# Minibinder design against a DUF1320 domain-containing protein

Target sequence: MNIHYITLLNLSERPGLVELSQLVAQDGEMPVDANLLEVIINGGDVSSWLPDDVINANRAISRINESIADAEAEINGFLRQRGHRLPLVKVPRLLADWARIIVRYKLHRNRVSDEKSDPIVRDYKQVLGFLKLVADGKYSLGIDDALSVAGGVPQQTGPVRIFDMNTLRDFGR

Starting binder: SKEEARILRLFAELRADHAEDLAEFQRKQADPSASDMEKRRATLRFQEQTADFISGMKILLKQLAQ

Modelled complex:
């Protein structure tokens, strides 16, 4: 029994299907038509599309779902290290936003050439930084009601410098 | 007990969240400016939210039974 942090439907709204189709495309692949992805995701009729295009769109969807699963597993590793009770029954919005950033990175990583100049890679590294603080008990997600240990409160004064609501807002678009 | 109090609070929070999700779904369905596609997306979103609500309730019931 699992509660998802981020879903394909969530990603189809933000960052949207055009970006998803481009990110999921592998080297030498043409991106799948975003309109076809929309039809499939919404359960629409694909009979007017070429069968090979439908096959490729379903493969792209499978790759996105795999990246979602990988992102959630990575997050759960940090949460388990902290001692959070899993599965979560309520997913804080911040955690969903972190999952969105991680999925974008995992789909993108085959094109990464320079971490410092690539905002997708930079945002991923920022999220990893926050997850490490959660795992160390230095940053609280507000979901640790079963954890009454001293390490559940952030150890820094004020907001963590690498965590910026504007950065998360822009990325979550 | 402290554990039981936590579980009961989470039940209430999940129910409140689901009521808000239902209200948002109902507003989208009643919106005359919403396209058929937008209404279909709202239905799918609410189905996902409902599945998560049911899963959360089952998890809490299992914890309560300990």
């Amino acid at each position: 029994m699992n509660i998802h942090y981020i879903t394909l439907l969530n990603l189809s709204e933000r960052p949207g299907l055009v970006e998803l189709s481009q990110l999921v495309a592998q080297d030498g692949e043409m991106p799948v038509d975003a309109n076809l992805l929309e039809v499939i995701i919404n359960g629409g009729d694909v009979s007017s599309w070429l069968p090979d295009d439908v096959i490729n769109a379903n493969r792209a969807i499978s790759r996105i779902n795999e990246s979602i699963a990988d992102a959630e597993a990575e997050i759960n590793g940090f949460l388990r290290q902290r001692g959070h009770r899993l599965p979560l029954v309520k997913v804080p919005r911040l955690l969903a936003d972190w999952a969105r950033i991680i999925v974008r990175y995992k789909l993108h990583r085959n094109r990464v050439s320079d971490e410092k100049s690539d905002p997708i890679v930079r945002d991923y590294k920022q999220v990893l930084g926050f997850l490490k603080l959660v795992a160390d008990g230095k940053y609280s997600l507000g979901i640790d009601d079963a954890l009454s240990v001293a390490g559940g409160v952030p150890q820094q004064t004020g907001p963590v410098r690498i965590f910026d609501m504007n950065t998360l807002r822009d990325f979550g678009r | 007990s402290k554990e039981e109090a936590r579980i009961l609070r989470l039940f209430a929070e999940l129910r409140a969240d689901h009521a808000e999700d239902l209200a948002e779904f109902q507003r989208k369905q009643a919106d005359p400016s919403a396209s058929d596609m937008e209404k279909r997306r709202a239905t799918l979103r609410f189905q996902e939210q409902t599945a998560d609500f049911i899963s959360g309730m089952k998890i809490l019931l299992k914890q309560l039974a300990q």

All structures described here were modelled, and every effect on binding came from a calculation rather than an experiment.

## Helix 2 and the target's N-terminal region

The first candidate carried D52A, in binder helix 2, where Asp52 had only grazed target Ile3 and His4. It came out ahead in the prediction and became the parent sequence. Ala52 kept a light contact with Ile3. The gain may have come from removing a charge that had no clear partner beside a hydrophobic side chain.

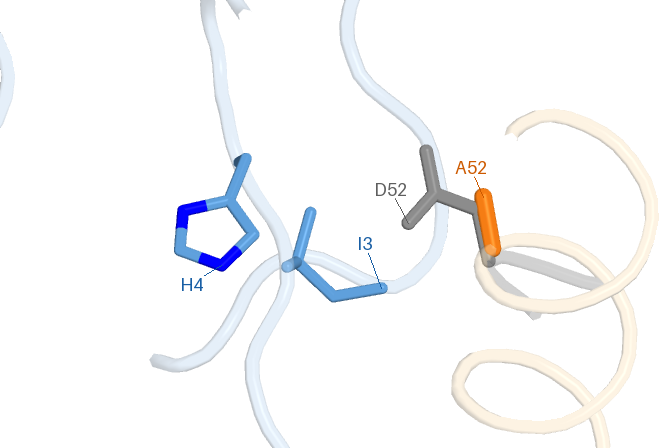
The D52A swap near target Ile3 and His4, with the old side chain in gray, the new one in orange and target residues in blue. The close-ups each come from a single predicted structure, whose polar contacts are dashed; some don't hold up in repeat predictions, and the text doesn't count them.

R45N replaced a helix 2 arginine that formed a salt bridge with target Glu13. Predicted affinity was lower, and the swap was dropped. Asn45 rested against target Leu9 instead, and binder Leu14 lost touch with target Val89. A short, neutral side chain probably could not make up for the missing charge pair.

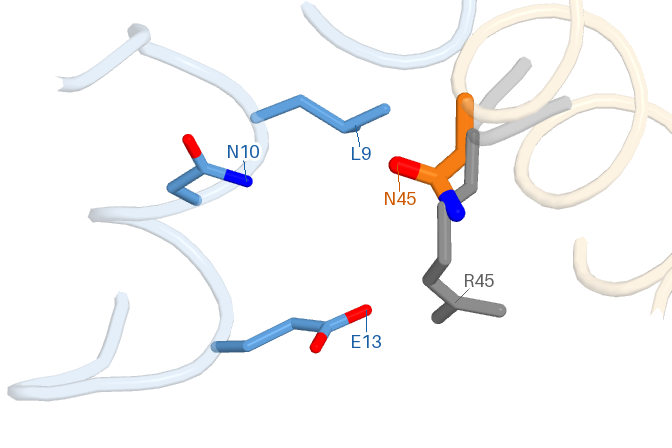
R45N with target Leu9, Asn10 and Glu13.

Binder Leu44 lay against target Asn42 before the L44R swap. The prediction hardly moved, so leucine stayed. Arg44 kept that contact and hydrogen-bonded to the backbone of target Ile41, while binder Arg40 bonded to the backbone of target Gly43. Such bonds may have done little more than replace bonds to water.

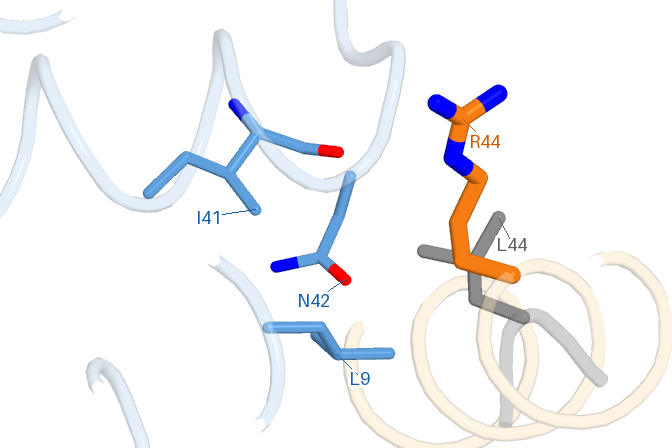
L44R with target Leu9, Ile41 and Asn42.

## Contacts around target Val89, Ile3 and Arg85

In helix 1, L14E changed a leucine that sat against target Val89 and Lys90. The swap was predicted to impair binding and was not kept. Glu14 touched both residues but formed no salt bridge with the lysine, and binder Glu13 lost its own bridge to it. A carboxylate was likely a poor neighbor for the nonpolar valine.

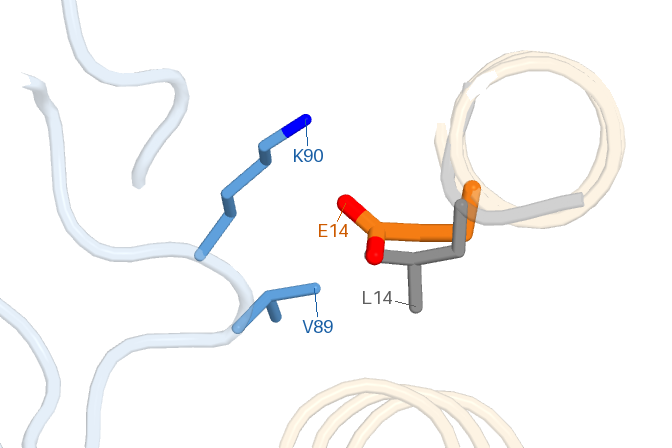
L14E with target Val89 and Lys90.

S55I altered a helix 2 serine in contact with target Ile3. This candidate fell behind the parent sequence in the prediction and was set aside. Ile55 reached target Met1 and Asn2 as well as Ile3, so the contacts did not readily explain the loss. One possibility was that a branched, nonpolar group covered polar atoms at the target's N-terminus without bonding to them.

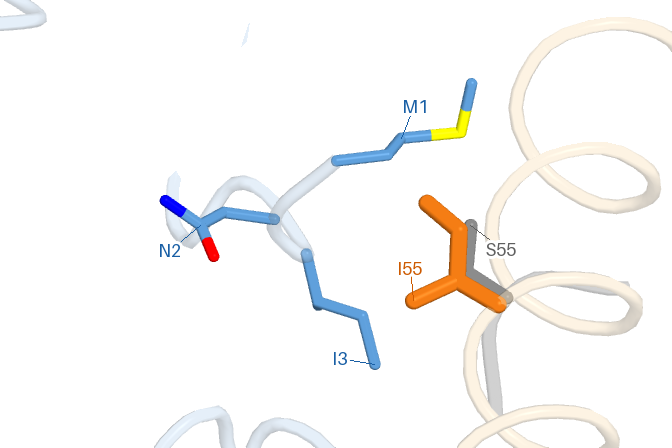
S55I with target Met1, Asn2 and Ile3.

Near the end of helix 2, Q63E replaced a glutamine that lay along target Arg85 and hydrogen-bonded to it. Predicted binding was about the same, and Gln63 remained. Glu63 made a salt bridge with the arginine, apparently an even trade for the neutral contact.

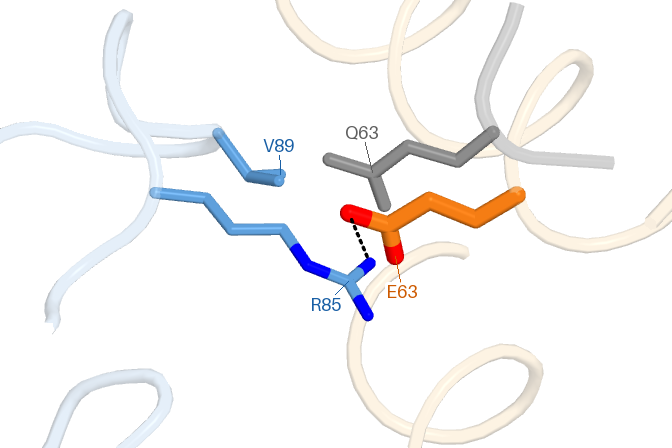
Q63E with target Arg85 and Val89.

## The middle of helix 2

Binder Arg41 had a salt bridge with target Glu38 when R41H was tried. The result was a predicted gain, and this candidate became the parent sequence. The binder settled into a different position, with His41 against target Leu9, Glu13 and Asn42 and hydrogen-bonded to the latter two. Binder Met37 also reached target Val39. The compact ring, able both to donate and to accept hydrogen bonds, seemed to suit this partly polar site better than a long, flexible arginine.

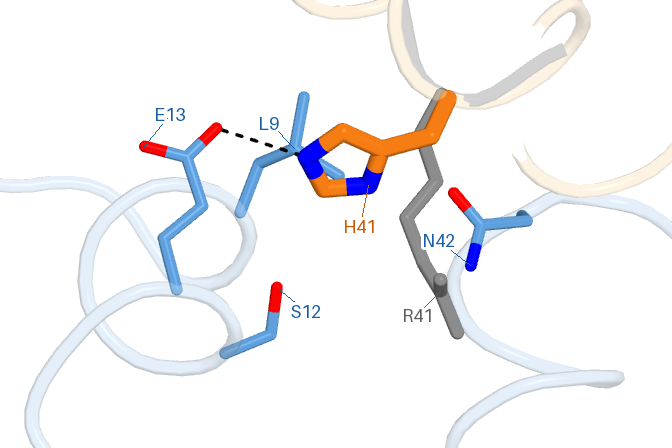
R41H with target Leu9, Ser12, Glu13 and Asn42, the old binder laid onto the new pose.

E48A trimmed a binder glutamate that hydrogen-bonded to target Thr7 and pressed against Thr7 and Leu9. By the model, the candidate was far less likely to bind, and it was discarded. Ala48 made no lasting contact with the target, and the binder moved. Glu48 appeared to be an anchor whose reach and hydrogen bond a methyl group could not supply.

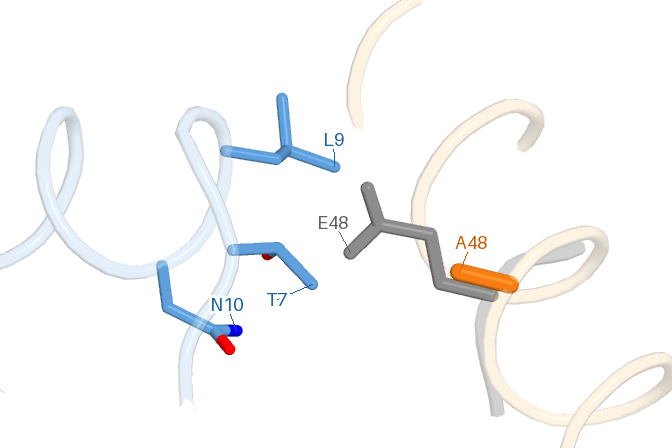
E48A with target Thr7, Leu9 and Asn10.

## Helix 1 and the end of helix 2

E4I/D17Y changed two helix 1 residues: Glu4, which had no consistent target contact, and Asp17, which formed a salt bridge with target Lys90. The pair brought a large predicted loss, and neither swap was kept. The binder repositioned, with Ile4 still making no regular contact and Tyr17 lying against Lys90 and hydrogen-bonding to it. Losing the charge pair was a plausible cause, although neither swap was tested alone.

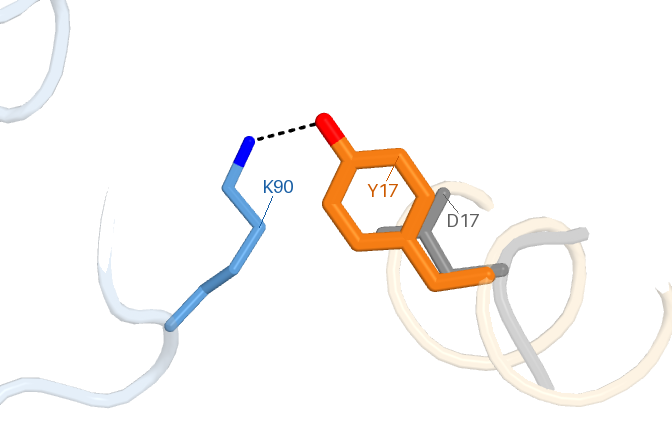
D17Y with target Lys90.

E4R reversed the charge of that same unengaged binder glutamate. The candidate finished about level with the parent sequence in the prediction and was not adopted. Arg4 found no stable partner either. As the binder shifted, its Arg6 met target Asp144 and its Glu3 lost a salt bridge with target Arg85, changes that may have offset each other.

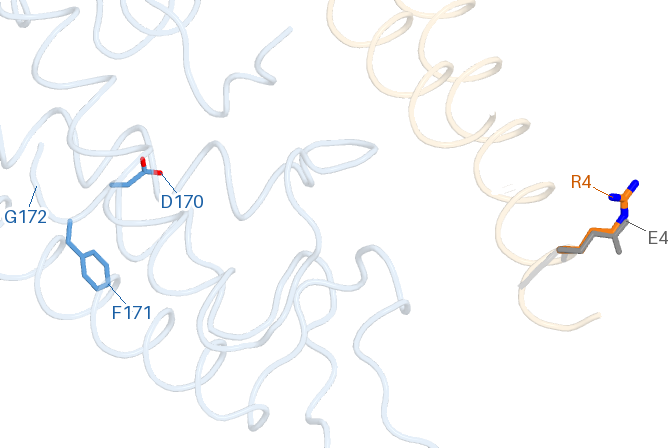
E4R with target Asp170, Phe171 and Gly172.

L64V shortened a leucine near the binder's C-terminus that had no persistent contact with the target. Predicted affinity was essentially unchanged, and leucine was retained. Val64 was likewise uninvolved in the interface.

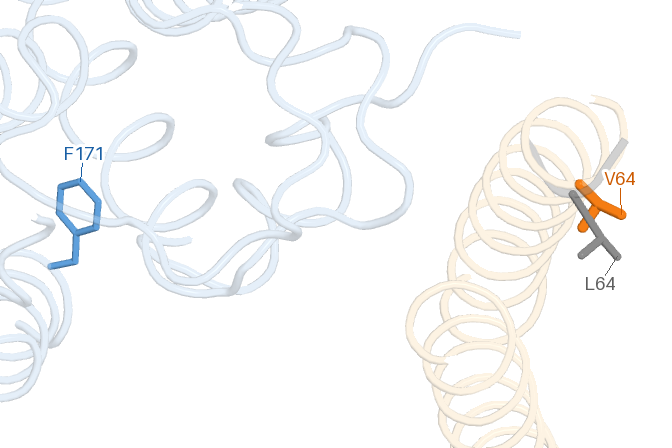
L64V with target Phe171.

The next candidate, L64I, exchanged that leucine for its isomer. It too made little difference to the prediction and was not carried forward. Ile64 did not engage the target, suggesting that the choice among these aliphatic residues mattered little here.

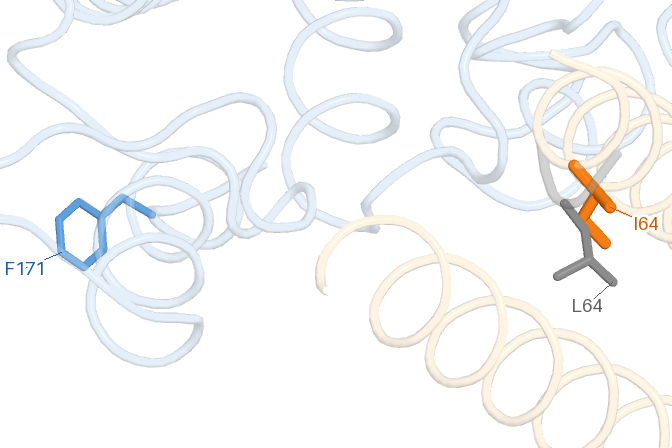
L64I with target Phe171.

## Along the binding face of helix 2

R45K/S55D combined swaps at binder Arg45, which lay against target Glu13 in a salt bridge, and Ser55, which touched target Ile3. Together they were predicted to improve binding, and both entered the parent sequence. Lys45 preserved the bridge. Asp55 stayed against Ile3 and hydrogen-bonded to target Asn2, including its backbone.

The binder also moved, bringing its Arg6 to target Asp144 and its Leu10 to target Val89, while its Glu13 went from a salt bridge with target Lys90 to a simple contact. The bonds to Asn2 offered a likely reason for the gain, since the nonpolar Ile55 had made none. The two swaps came together, however, so neither could be given the credit.

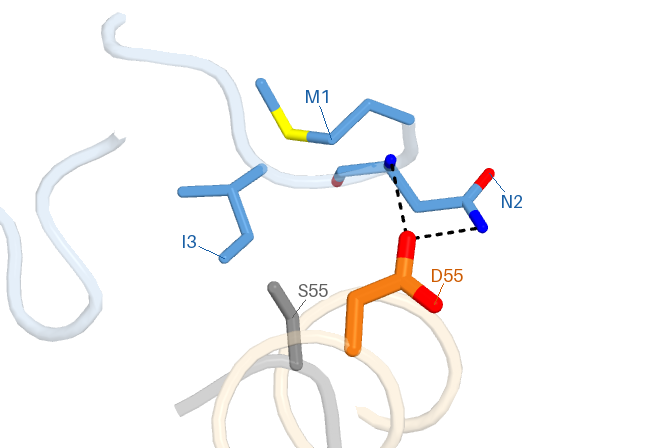
S55D with target Met1, Asn2 and Ile3.

L60Y put tyrosine in place of a binder leucine that rested on target Val89. The candidate came out far behind in the prediction and was dropped. The model could not place it reliably on the target, so no new contacts could be read. The larger ring may not have fitted beside Val89, or may have disturbed the packing of the binder's own helices.

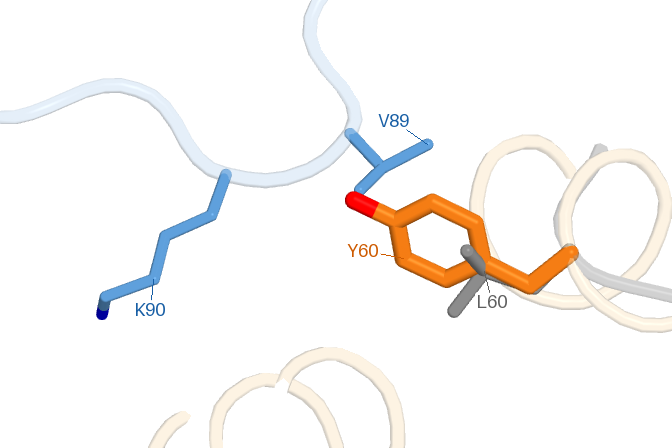
L60Y with target Val89 and Lys90, the variant laid onto the earlier design's pose.

H41R returned arginine to binder position 41, where histidine touched target Leu9 and hydrogen-bonded to target Glu13 and Asn42. Predicted affinity fell, so His41 stayed. Arg41 went back to its salt bridge with target Glu38, while binder Arg6 lost target Asp144 and binder Met37 lost target Val39. This agreed with the earlier comparison, again suggesting that the ring's close fit was worth more than the salt bridge.

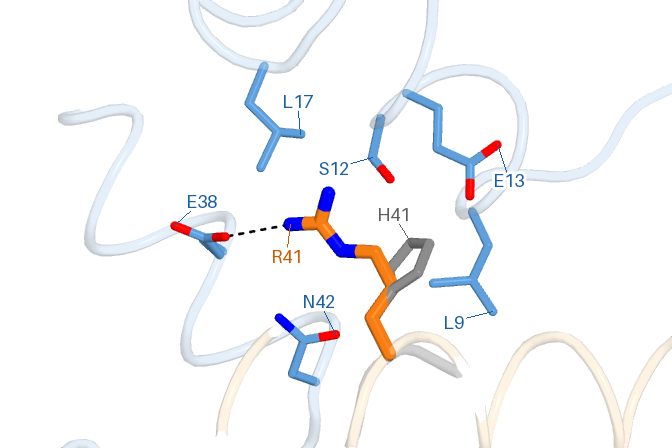
H41R with target Leu9, Ser12, Glu13, Leu17, Glu38 and Asn42.

M37L/L60Y changed binder Met37, which lay across target Glu38, Val39 and Asn42, along with Leu60 beside target Val89. The model judged this candidate much less likely to bind, and it was not kept. Its placement on the target was again too uncertain to interpret. L60Y alone had caused a large predicted loss, so the effect of M37L remained unknown.

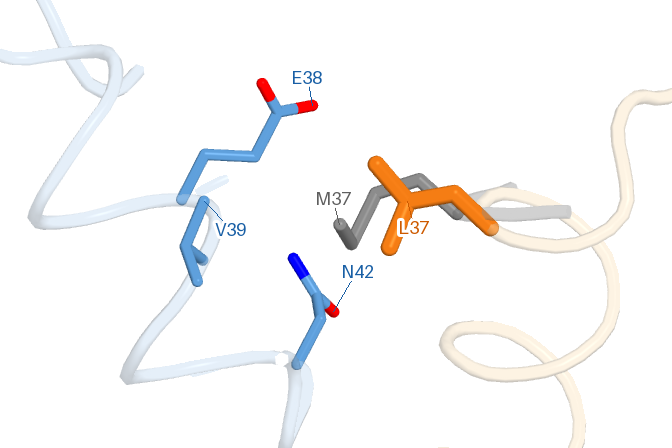
M37L with target Glu38, Val39 and Asn42, the variant laid onto the earlier design's pose.

## The interface as a whole

The best design carried R41H/R45K/D52A/S55D. It came out far ahead of the starting binder in the prediction, and its interface was modelled with confidence.

Final binder: SKEEARILRLFAELRADHAEDLAEFQRKQADPSASDMEKRHATLKFQEQTAAFIDGMKILLKQLAQ

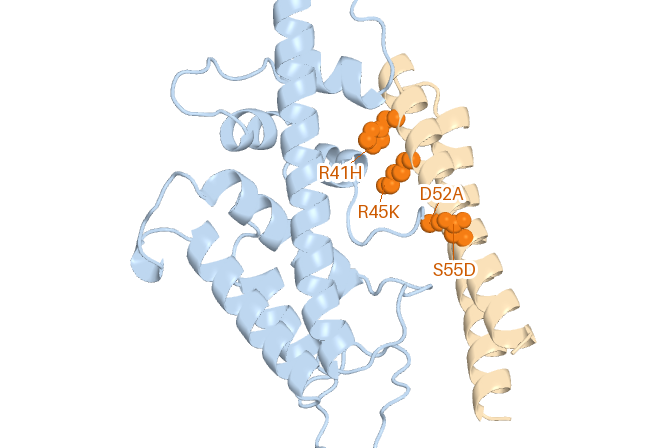
The whole final complex, with the target in pale blue, the binder in pale orange and side chains that differ from the start as orange spheres.

Along helix 2, the predictions favored polar side chains matched to specific target partners: Glu48 reaching target Thr7 and Leu9, His41 among target Leu9, Glu13 and Asn42, and a positive residue at position 45 facing target Glu13. At the target's N-terminus, they preferred alanine to aspartate at binder position 52, beside Ile3. Asp55 hydrogen-bonded to target Asn2, though it was assessed only together with Lys45.

Around target Val89, the favored design used aliphatic side chains: binder Leu10, Leu14, Ile59 and Leu60, of which only the positions 14 and 60 were varied. It also kept salt bridges from binder Asp17 to target Lys90, Glu3 to target Arg85, and Arg6 and Arg9 to target Asp144, none of them tested in isolation.

The predictions argued most strongly against alanine at binder position 48, tyrosine at 60 and the E4I/D17Y pair. They also disfavored glutamate at 14, arginine at 41, asparagine at 45 and isoleucine at 55. Single swaps at positions 4, 44, 63 and 64 made little difference, even when they added a hydrogen bond or a salt bridge.